# Reading a nanobody interface on a DUF2693 protein

The starting design is a 119-residue nanobody (VHH) modelled against a DUF2693 domain-containing protein from Butyricimonas, possibly one domain of the full protein. The structures and all effects on binding described here are computed predictions, not measurements.

Target sequence: MKALTINTNNIIMNTVKCVHNNMDIATAMRKGLMLEILKKRMMRGEVVRFCYQKLNSSIRFAVGTLQAEAVQSKITGNGLSKRYFNMFVYIDLQKMAWRGFKPEKLIGIID

Starting nanobody: EVQLVESGGGLVQPGGSLRLSCAASGRTSGISVMGWFRQAPGQEREFVALIKWSDGRTDYSDSAKGRFTISRDNAKNTVYLQMNSLKPEDTGVYFCAALVNNGRINIYWGQGTQVTVSS

Predicted structure:
């Protein structure tokens, strides 16, 4: 098992996105870290359980992954990146489809 | 291209058991995750179970936990769903799905196999 390579610049950018949504700085920093961890785990191929608040305010308990090649495939052709501007996008394995959520709405990583 | 073929569906009495199979063929080297979904008439398709191909980790819907078991045979590129203690609400078409990474990510679906739980 390889250790995660955490990028501090990504954490800062994630935190800034969260602060812009009327969030205190301590909470925003915690979410910023969670977002980087979630992305890095998914990019290395892990299947991660997590939860976030949907646009309609309900809570989604999701199981998802991203895999490095998924980012390449998305860029080349299915149009999903335009629909998900400024979102965290992942492959939702309970829907077997691409899904996205607003980064500031991440609640937590379950496992 | 990956082709998924489900089998093992049928009619069974409440409390009975069935074992579904899904065989993958074609460019199967990139299989990452396989799973089972089901759809009852007039309902949206719902998640049942999944298995991660590399390490065998599984996840189940609440309705499946404790009654259904997903497993795999890597050599045959086949995933199984053992369904025990079947109830009428388990009735529906069961679909196999695969997430495949062969340099591009593709999602494939099988044709489905009918499961009917009725006395």
């Amino acid at each position: 098992m390889k250790a995660l390579t955490i990028n501090t610049n990504n954490i800062i950018m994630n935190t800034v996105k969260c602060v812009h949504n009327n969030m205190d700085i301590a909470t925003a920093m915690r979410k910023g870290l969670m977002l980087e961890i979630l992305k890095k785990r998914m990019m290395r191929g892990e299947v991660v359980r997590f939860c976030y608040q949907k646009l309609n305010s309900s809570i989604r308990f999701a199981v998802g992954t991203l895999q490095a090649e998924a980012v390449q495939s998305k860029i080349t052709g299915n149009g999903l990146s335009k629909r998900y501007f400024n979102m965290f996008v992942y492959i939702d394995l309970q829907k077997m489809a691409w899904r996205g959520f607003k980064p500031e709405k991440l609640i937590g990583i379950i496992d | 291209e990956v082709q998924l073929v489900e089998s093992g569906g049928g009619l069974v009495q409440p409390g009975g058991s069935l074992r579904l199979s899904c065989a993958a063929s074609g460019r199967t080297s990139g299989i990452s995750v396989m799973g089972w979904f089901r759809q009852a008439p007039g309902q949206e398709r719902e998640f049942v179970a999944l298995i991660k191909w590399s390490d065998g980790r599984t996840d189940y819907s609440d309705s499946a936990k404790g009654r259904f078991t997903i497993s795999r045979d890597n050599a045959k590129n086949t995933v199984y769903l053992q369904m025990n203690s079947l109830k009428p609400e388990d009735t529906g078409v069961y679909f196999c799905a695969a997430l495949v990474n062969n340099g591009r990510i593709n999602i494939y679906w099988g044709q489905g196999t009918q499961v009917t739980v009725s006395s």

Residues are numbered sequentially along each chain, without an antibody numbering scheme.

The nanobody sits on the target using all three CDR loops and part of its framework. In CDR1, S32 hydrogen-bonds to target Q67 and V33 rests on target L93. In CDR2, L50 also meets target L93, K52 lies against target V47, and D59 forms a salt bridge with target R49. CDR3 brings L99 and I105 to target I91, and A97 and I107 to target M96. Framework residues F37, F47 and W109 cover target Q94 and M96 between them.

Each design below swaps nanobody residues in the working design, the best so far, and is compared with it.

## 1. I107L

What happens when CDR3 isoleucine 107 becomes leucine?

Result: Predicted affinity decreases sharply, and the swap is dropped. I107 packs against target M96, whereas the leucine variant cannot be placed with confidence. Both side chains are hydrophobic and equal in size, so the position of the branch probably matters.

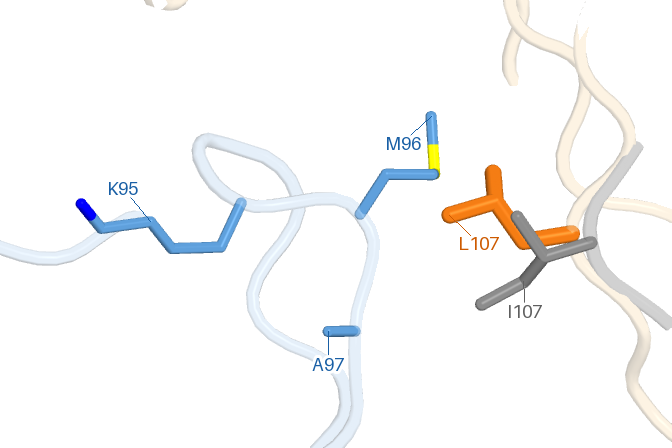
I107L beside target K95, M96 and A97, with the old side chain gray, the new one orange and target residues blue. Dashes in these pictures mark polar contacts in a single prediction; the text counts only contacts that most of the models share.

## 2. R104L

How does the design fare with leucine replacing arginine 104 in CDR3?

Result: The swap is computed to be unfavorable and is not kept. R104 only grazes target S73, yet without it no reliable pose emerges. So light a contact does not explain the loss.

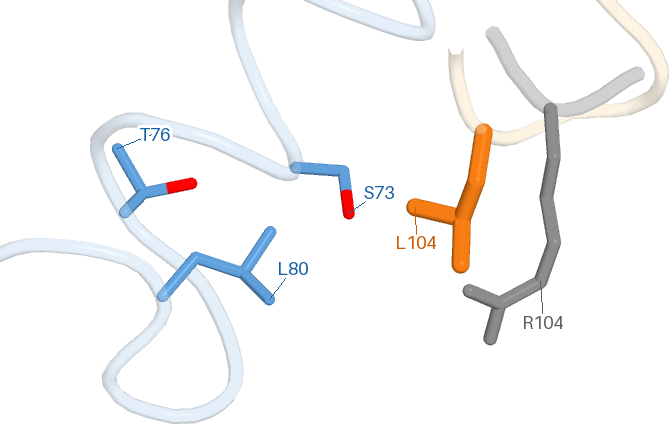
R104L with target S73, T76 and L80.

## 3. L50F+N101D

What follows from phenylalanine at CDR2 position 50 together with aspartate at CDR3 position 101?

Result: Predicted affinity increases, and this becomes the working design. Where L50 reaches only target L93, F50 spans target V47, V63 and L93, and nanobody R57 also settles against V47. D101 gives up the asparagine's hydrogen bond and packing with target E69 and just brushes target Q67. An aromatic ring plausibly suits the hydrophobic patch, but this design cannot divide the credit between the swaps.

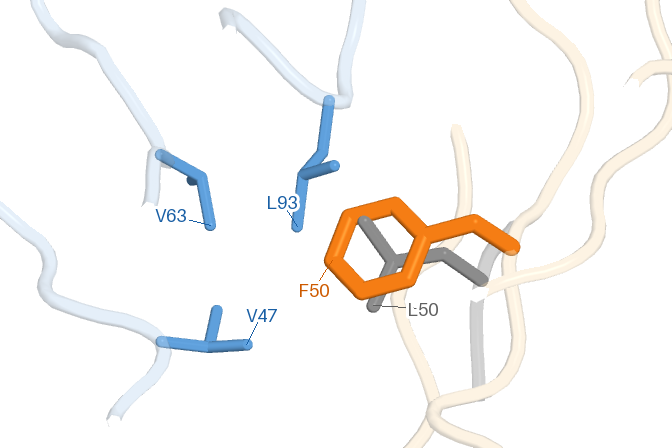
L50F with target V47, V63 and L93.

## 4. I105T

What is the effect of threonine in place of CDR3 isoleucine 105?

Result: Predicted affinity falls steeply, so isoleucine stays. In the working design, I105 lies against target I91 and W98; with threonine, the binding position becomes uncertain. Threonine keeps the branched shape but is smaller and carries a hydroxyl, probably a poor match for these nonpolar neighbors.

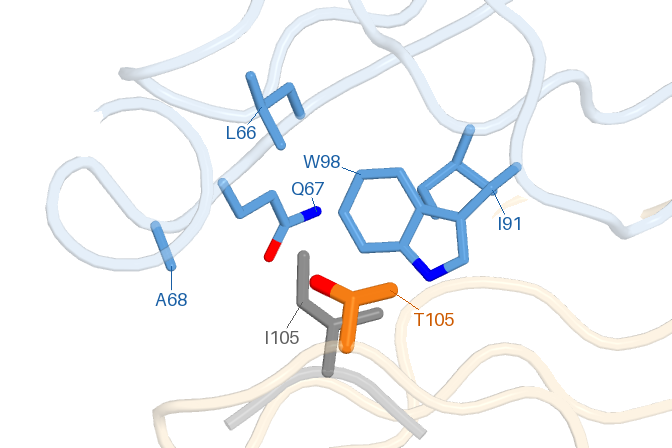
I105T near target L66, I91 and W98.

## 5. S32D+I105T

How does I105T behave alongside aspartate at CDR1 position 32?

Result: The pair is computed to be strongly unfavorable and is discarded. S32 has no consistent target partner in the working design, I105 contacts target I91 and W98, and the variant has no dependable pose. I105T alone causes a similar drop, so this says little about D32.

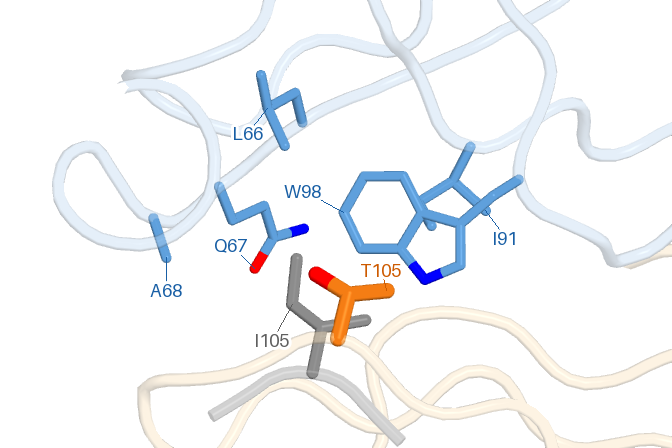
The I105T swap of this pair, near target L66, I91 and W98.

## 6. L99V

What does shortening CDR3 leucine 99 to valine do?

Result: Predicted affinity decreases, and leucine remains. V99 still packs against target I91, as L99 does, but the shorter side chain may fill the space less well. Nanobody R57 also loses its close approach to the like-charged target R49, without any net benefit.

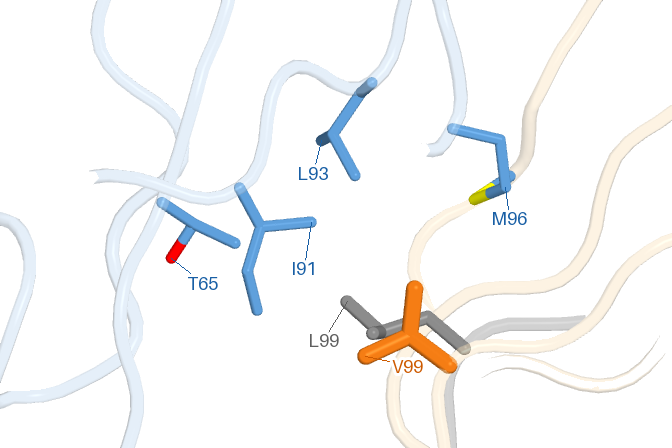
L99V among target T65, I91, L93 and M96.

## 7. K52N+L99I

What happens with asparagine at CDR2 position 52 and isoleucine at CDR3 position 99?

Result: A large decrease in predicted affinity rules the pair out. In the working design, K52 hydrogen-bonds to the backbone of target G45 and lies along target V47, while L99 meets target I91. The variant gives no trustworthy pose. Asparagine lacks lysine's reach and isoleucine branches closer to the backbone than leucine, so either or both could be responsible.

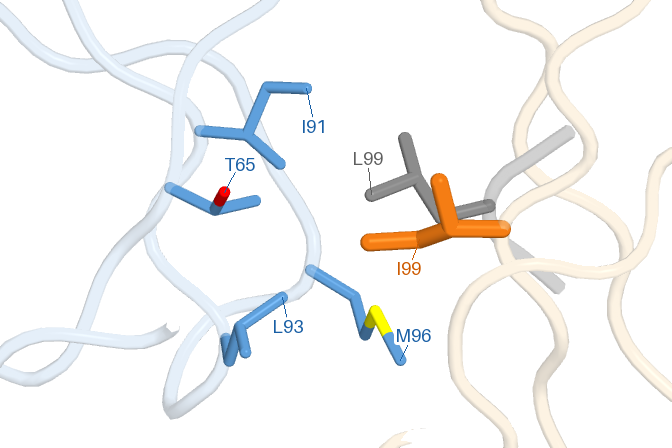
The L99I swap among target T65, I91, L93 and M96.

## 8. L99S

How does serine fare at position 99?

Result: This swap is computed to be highly unfavorable, and L99 is retained. Leucine's contact with target I91 gives way to a complex that cannot be modelled confidently. Taken with the valine result, this suggests the site needs hydrophobic bulk and length, and small, polar serine supplies neither.

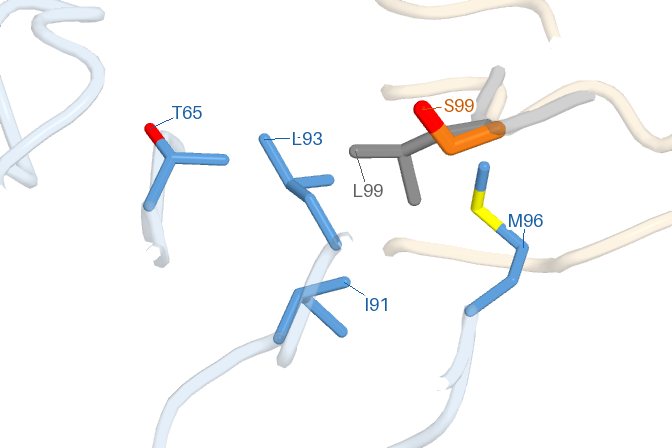
L99S among target T65, I91, L93 and M96.

## 9. D101T

What comes of exchanging CDR3 aspartate 101 for threonine?

Result: Predicted affinity is essentially unchanged, and the working design keeps D101. Threonine packs against target Q67, which aspartate only skims, but the closer contact brings no clear gain. In this background, the negative charge appears dispensable.

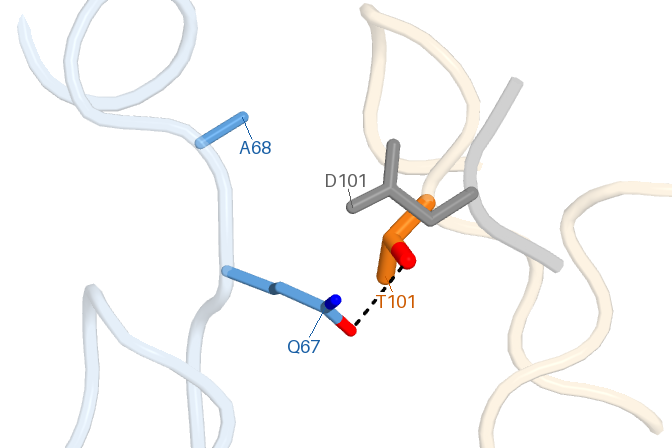
D101T beside target Q67 and A68.

## 10. S32D

What does aspartate at CDR1 position 32 do by itself?

Result: The swap is computed to be favorable and joins the working design. S32 has no lasting target contact, and D32 makes only a glancing one with target L66. That hardly accounts for the gain, which may instead reflect how the loops settle. The loss in design 5 therefore points to I105T.

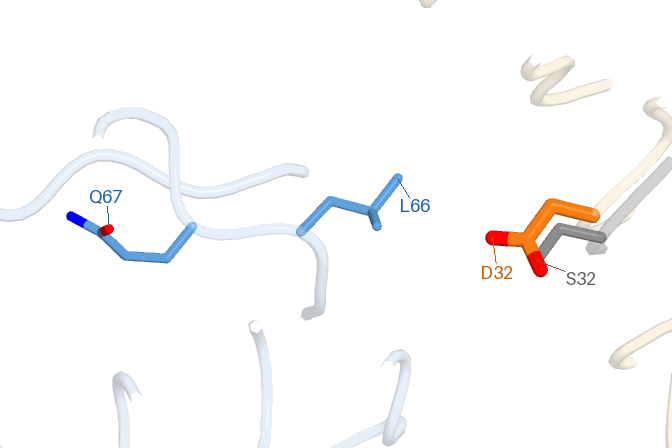
S32D near target L66 and Q67.

## 11. D101N

What happens if position 101 returns to its original asparagine?

Result: Predicted affinity decreases, so aspartate stays. In the working design, which now carries D32, D101 packs against target K74 and forms a salt bridge with it. Neutral N101 loses both and makes only faint contact with target Q67. The charge seems useful once this lysine is within reach, which would also fit the tolerance for threonine earlier, when there was no bridge to lose.

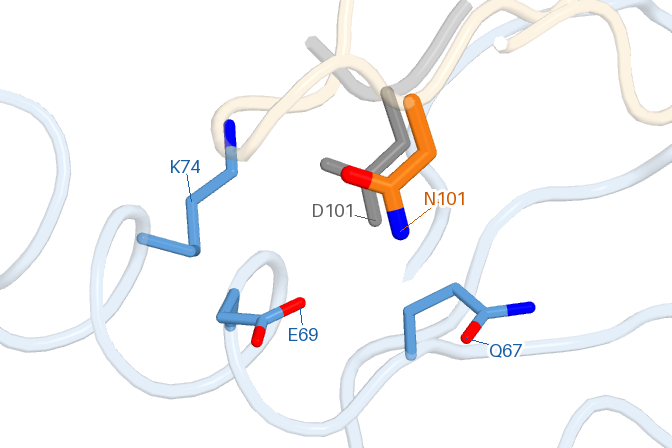
D101N with target Q67, E69 and K74.

## 12. F50M

How does methionine compare with phenylalanine at CDR2 position 50?

Result: The swap is computed to be unfavorable and is set aside. F50 covers target V47, V63 and L93, but the variant adopts a different pose, with M50 against target M13, V16 and K17. A flexible chain may hold the original patch less well than a broad, rigid ring.

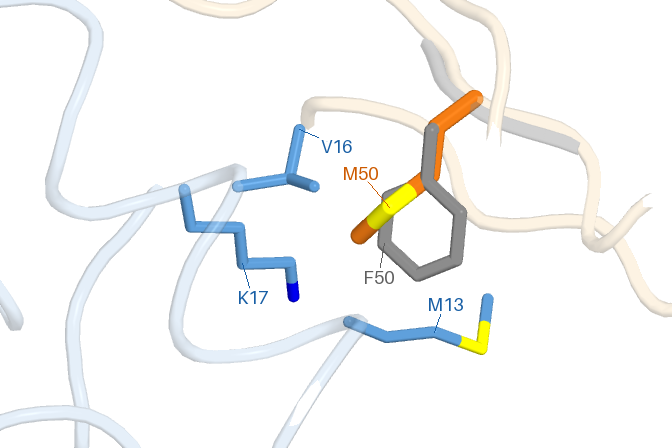
F50M with target M13, V16 and K17.

## 13. V100F

What is the effect of enlarging CDR3 valine 100 to phenylalanine?

Result: Predicted affinity increases, and F100 enters the working design. Neither side chain makes steady contact with the target, but nanobody I105 gains packing against target L66. The benefit may be indirect, with the ring shaping CDR3 so that its neighbors fit better.

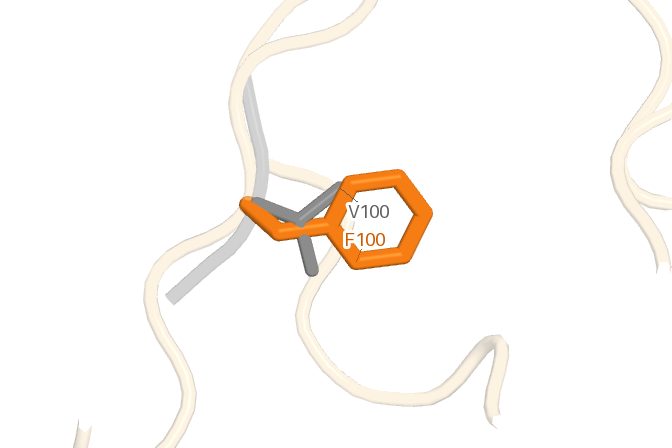
V100F, with no target residue close enough to be drawn.

## 14. F50V+A98W

What follows from valine at CDR2 position 50 combined with tryptophan at CDR3 position 98?

Result: Predicted affinity decreases greatly, and neither swap is kept. The pose changes, and V50 meets target M13 and V16 instead of V47, V63 and L93. Nanobody A98 lightly touches target M96, while the tryptophan replacing it finds no steady partner. The shift resembles that with F50M, implicating the lost ring, although the bulky tryptophan may contribute.

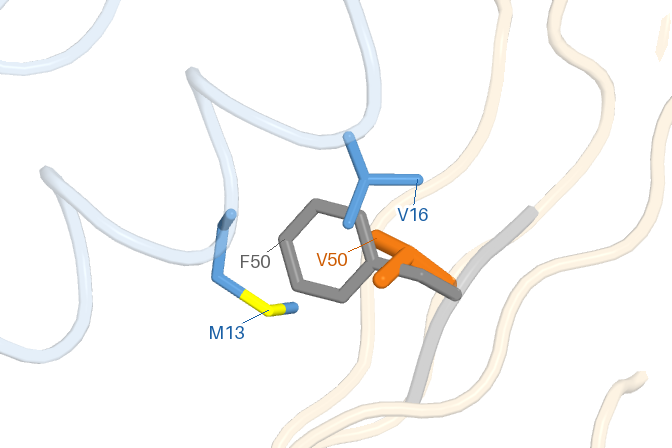
The F50V swap with target M13 and V16.

## 15. I107L

How does leucine at position 107 fare in the present working design?

Result: It is again computed to be strongly unfavorable, and I107 stays. Isoleucine now packs against target M96 and A97, while leucine leaves the pose unresolved. The same outcome in two backgrounds supports a need for isoleucine's particular shape.

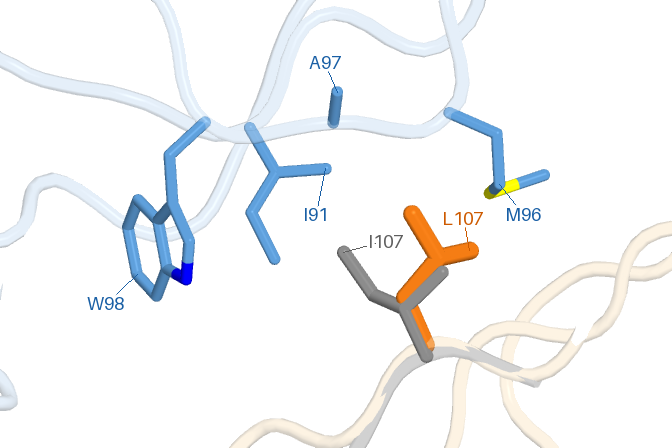
I107L near target I91, M96, A97 and W98.

## 16. R104L

What does leucine at position 104 do in this background?

Result: Predicted affinity holds about steady, and the working design keeps arginine. R104 packs against target T76, and L104 against both T76 and K74, with no clear advantage. Since the same swap is unfavorable in design 2, its effect seems to depend on the rest of the interface.

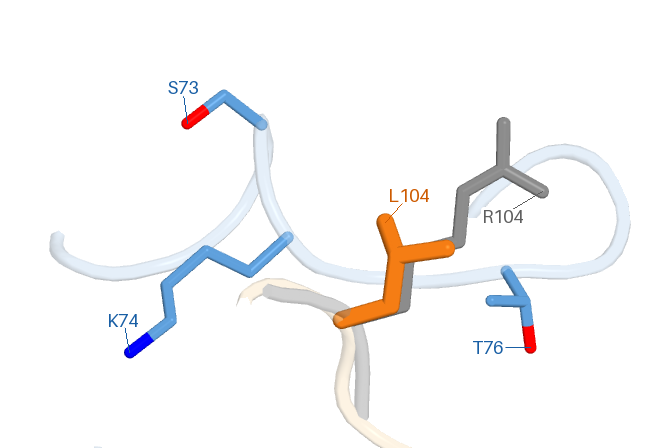
R104L with target S73, K74 and T76.

## The final design

The best design overall is design 13, carrying S32D+L50F+V100F+N101D. Its predicted affinity is far higher than that of the starting design, and its interface is modelled with confidence.

Final nanobody: EVQLVESGGGLVQPGGSLRLSCAASGRTSGIDVMGWFRQAPGQEREFVAFIKWSDGRTDYSDSAKGRFTISRDNAKNTVYLQMNSLKPEDTGVYFCAALFDNGRINIYWGQGTQVTVSS

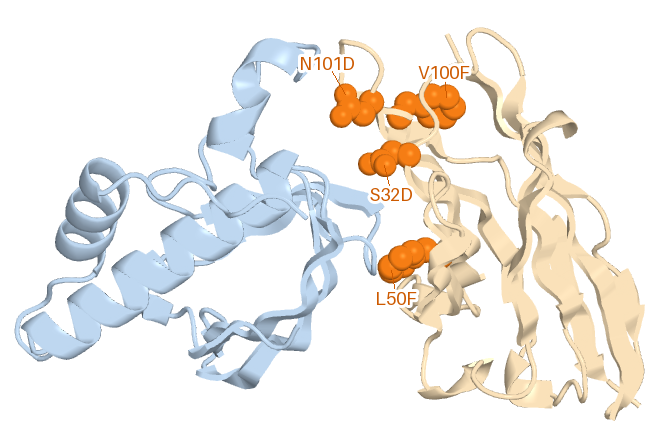
The whole final complex, with the target pale blue, the nanobody pale orange and side chains that differ from the start as orange spheres.

## What this target wants from a binder

The predictions favor well-fitted hydrophobic side chains on the target's strands and nearby loops. Nanobody position 50 does best with phenylalanine, spread over target V47, V63 and L93. In CDR3, the preferred residues are leucine at 99, against target L66 and I91; isoleucine at 105, against target L66, V71, K74 and W98; and isoleucine at 107, against target M96 and A97. Framework F37, F47 and W109 complete the cover over target Q94 to M96, though no swap tests them.

Polar contacts flank this core. Aspartate at nanobody position 101 is favored when it can pair with target K74. The final model also has nanobody D59 paired with target R49, K52 bonded to the backbone of target G45, and N106 bonded to target T76, none of them tested alone. Nanobody D32 and F100 improve predicted affinity with little or no direct contact, so residues beside the interface deserve attention too.

The predictions argue against shrinking positions 99 and 105 or making them polar, replacing the ring at 50 with methionine or valine, and treating leucine as interchangeable with isoleucine at 107. Extra packing alone, as with T101 or L104, is not enough to raise predicted affinity.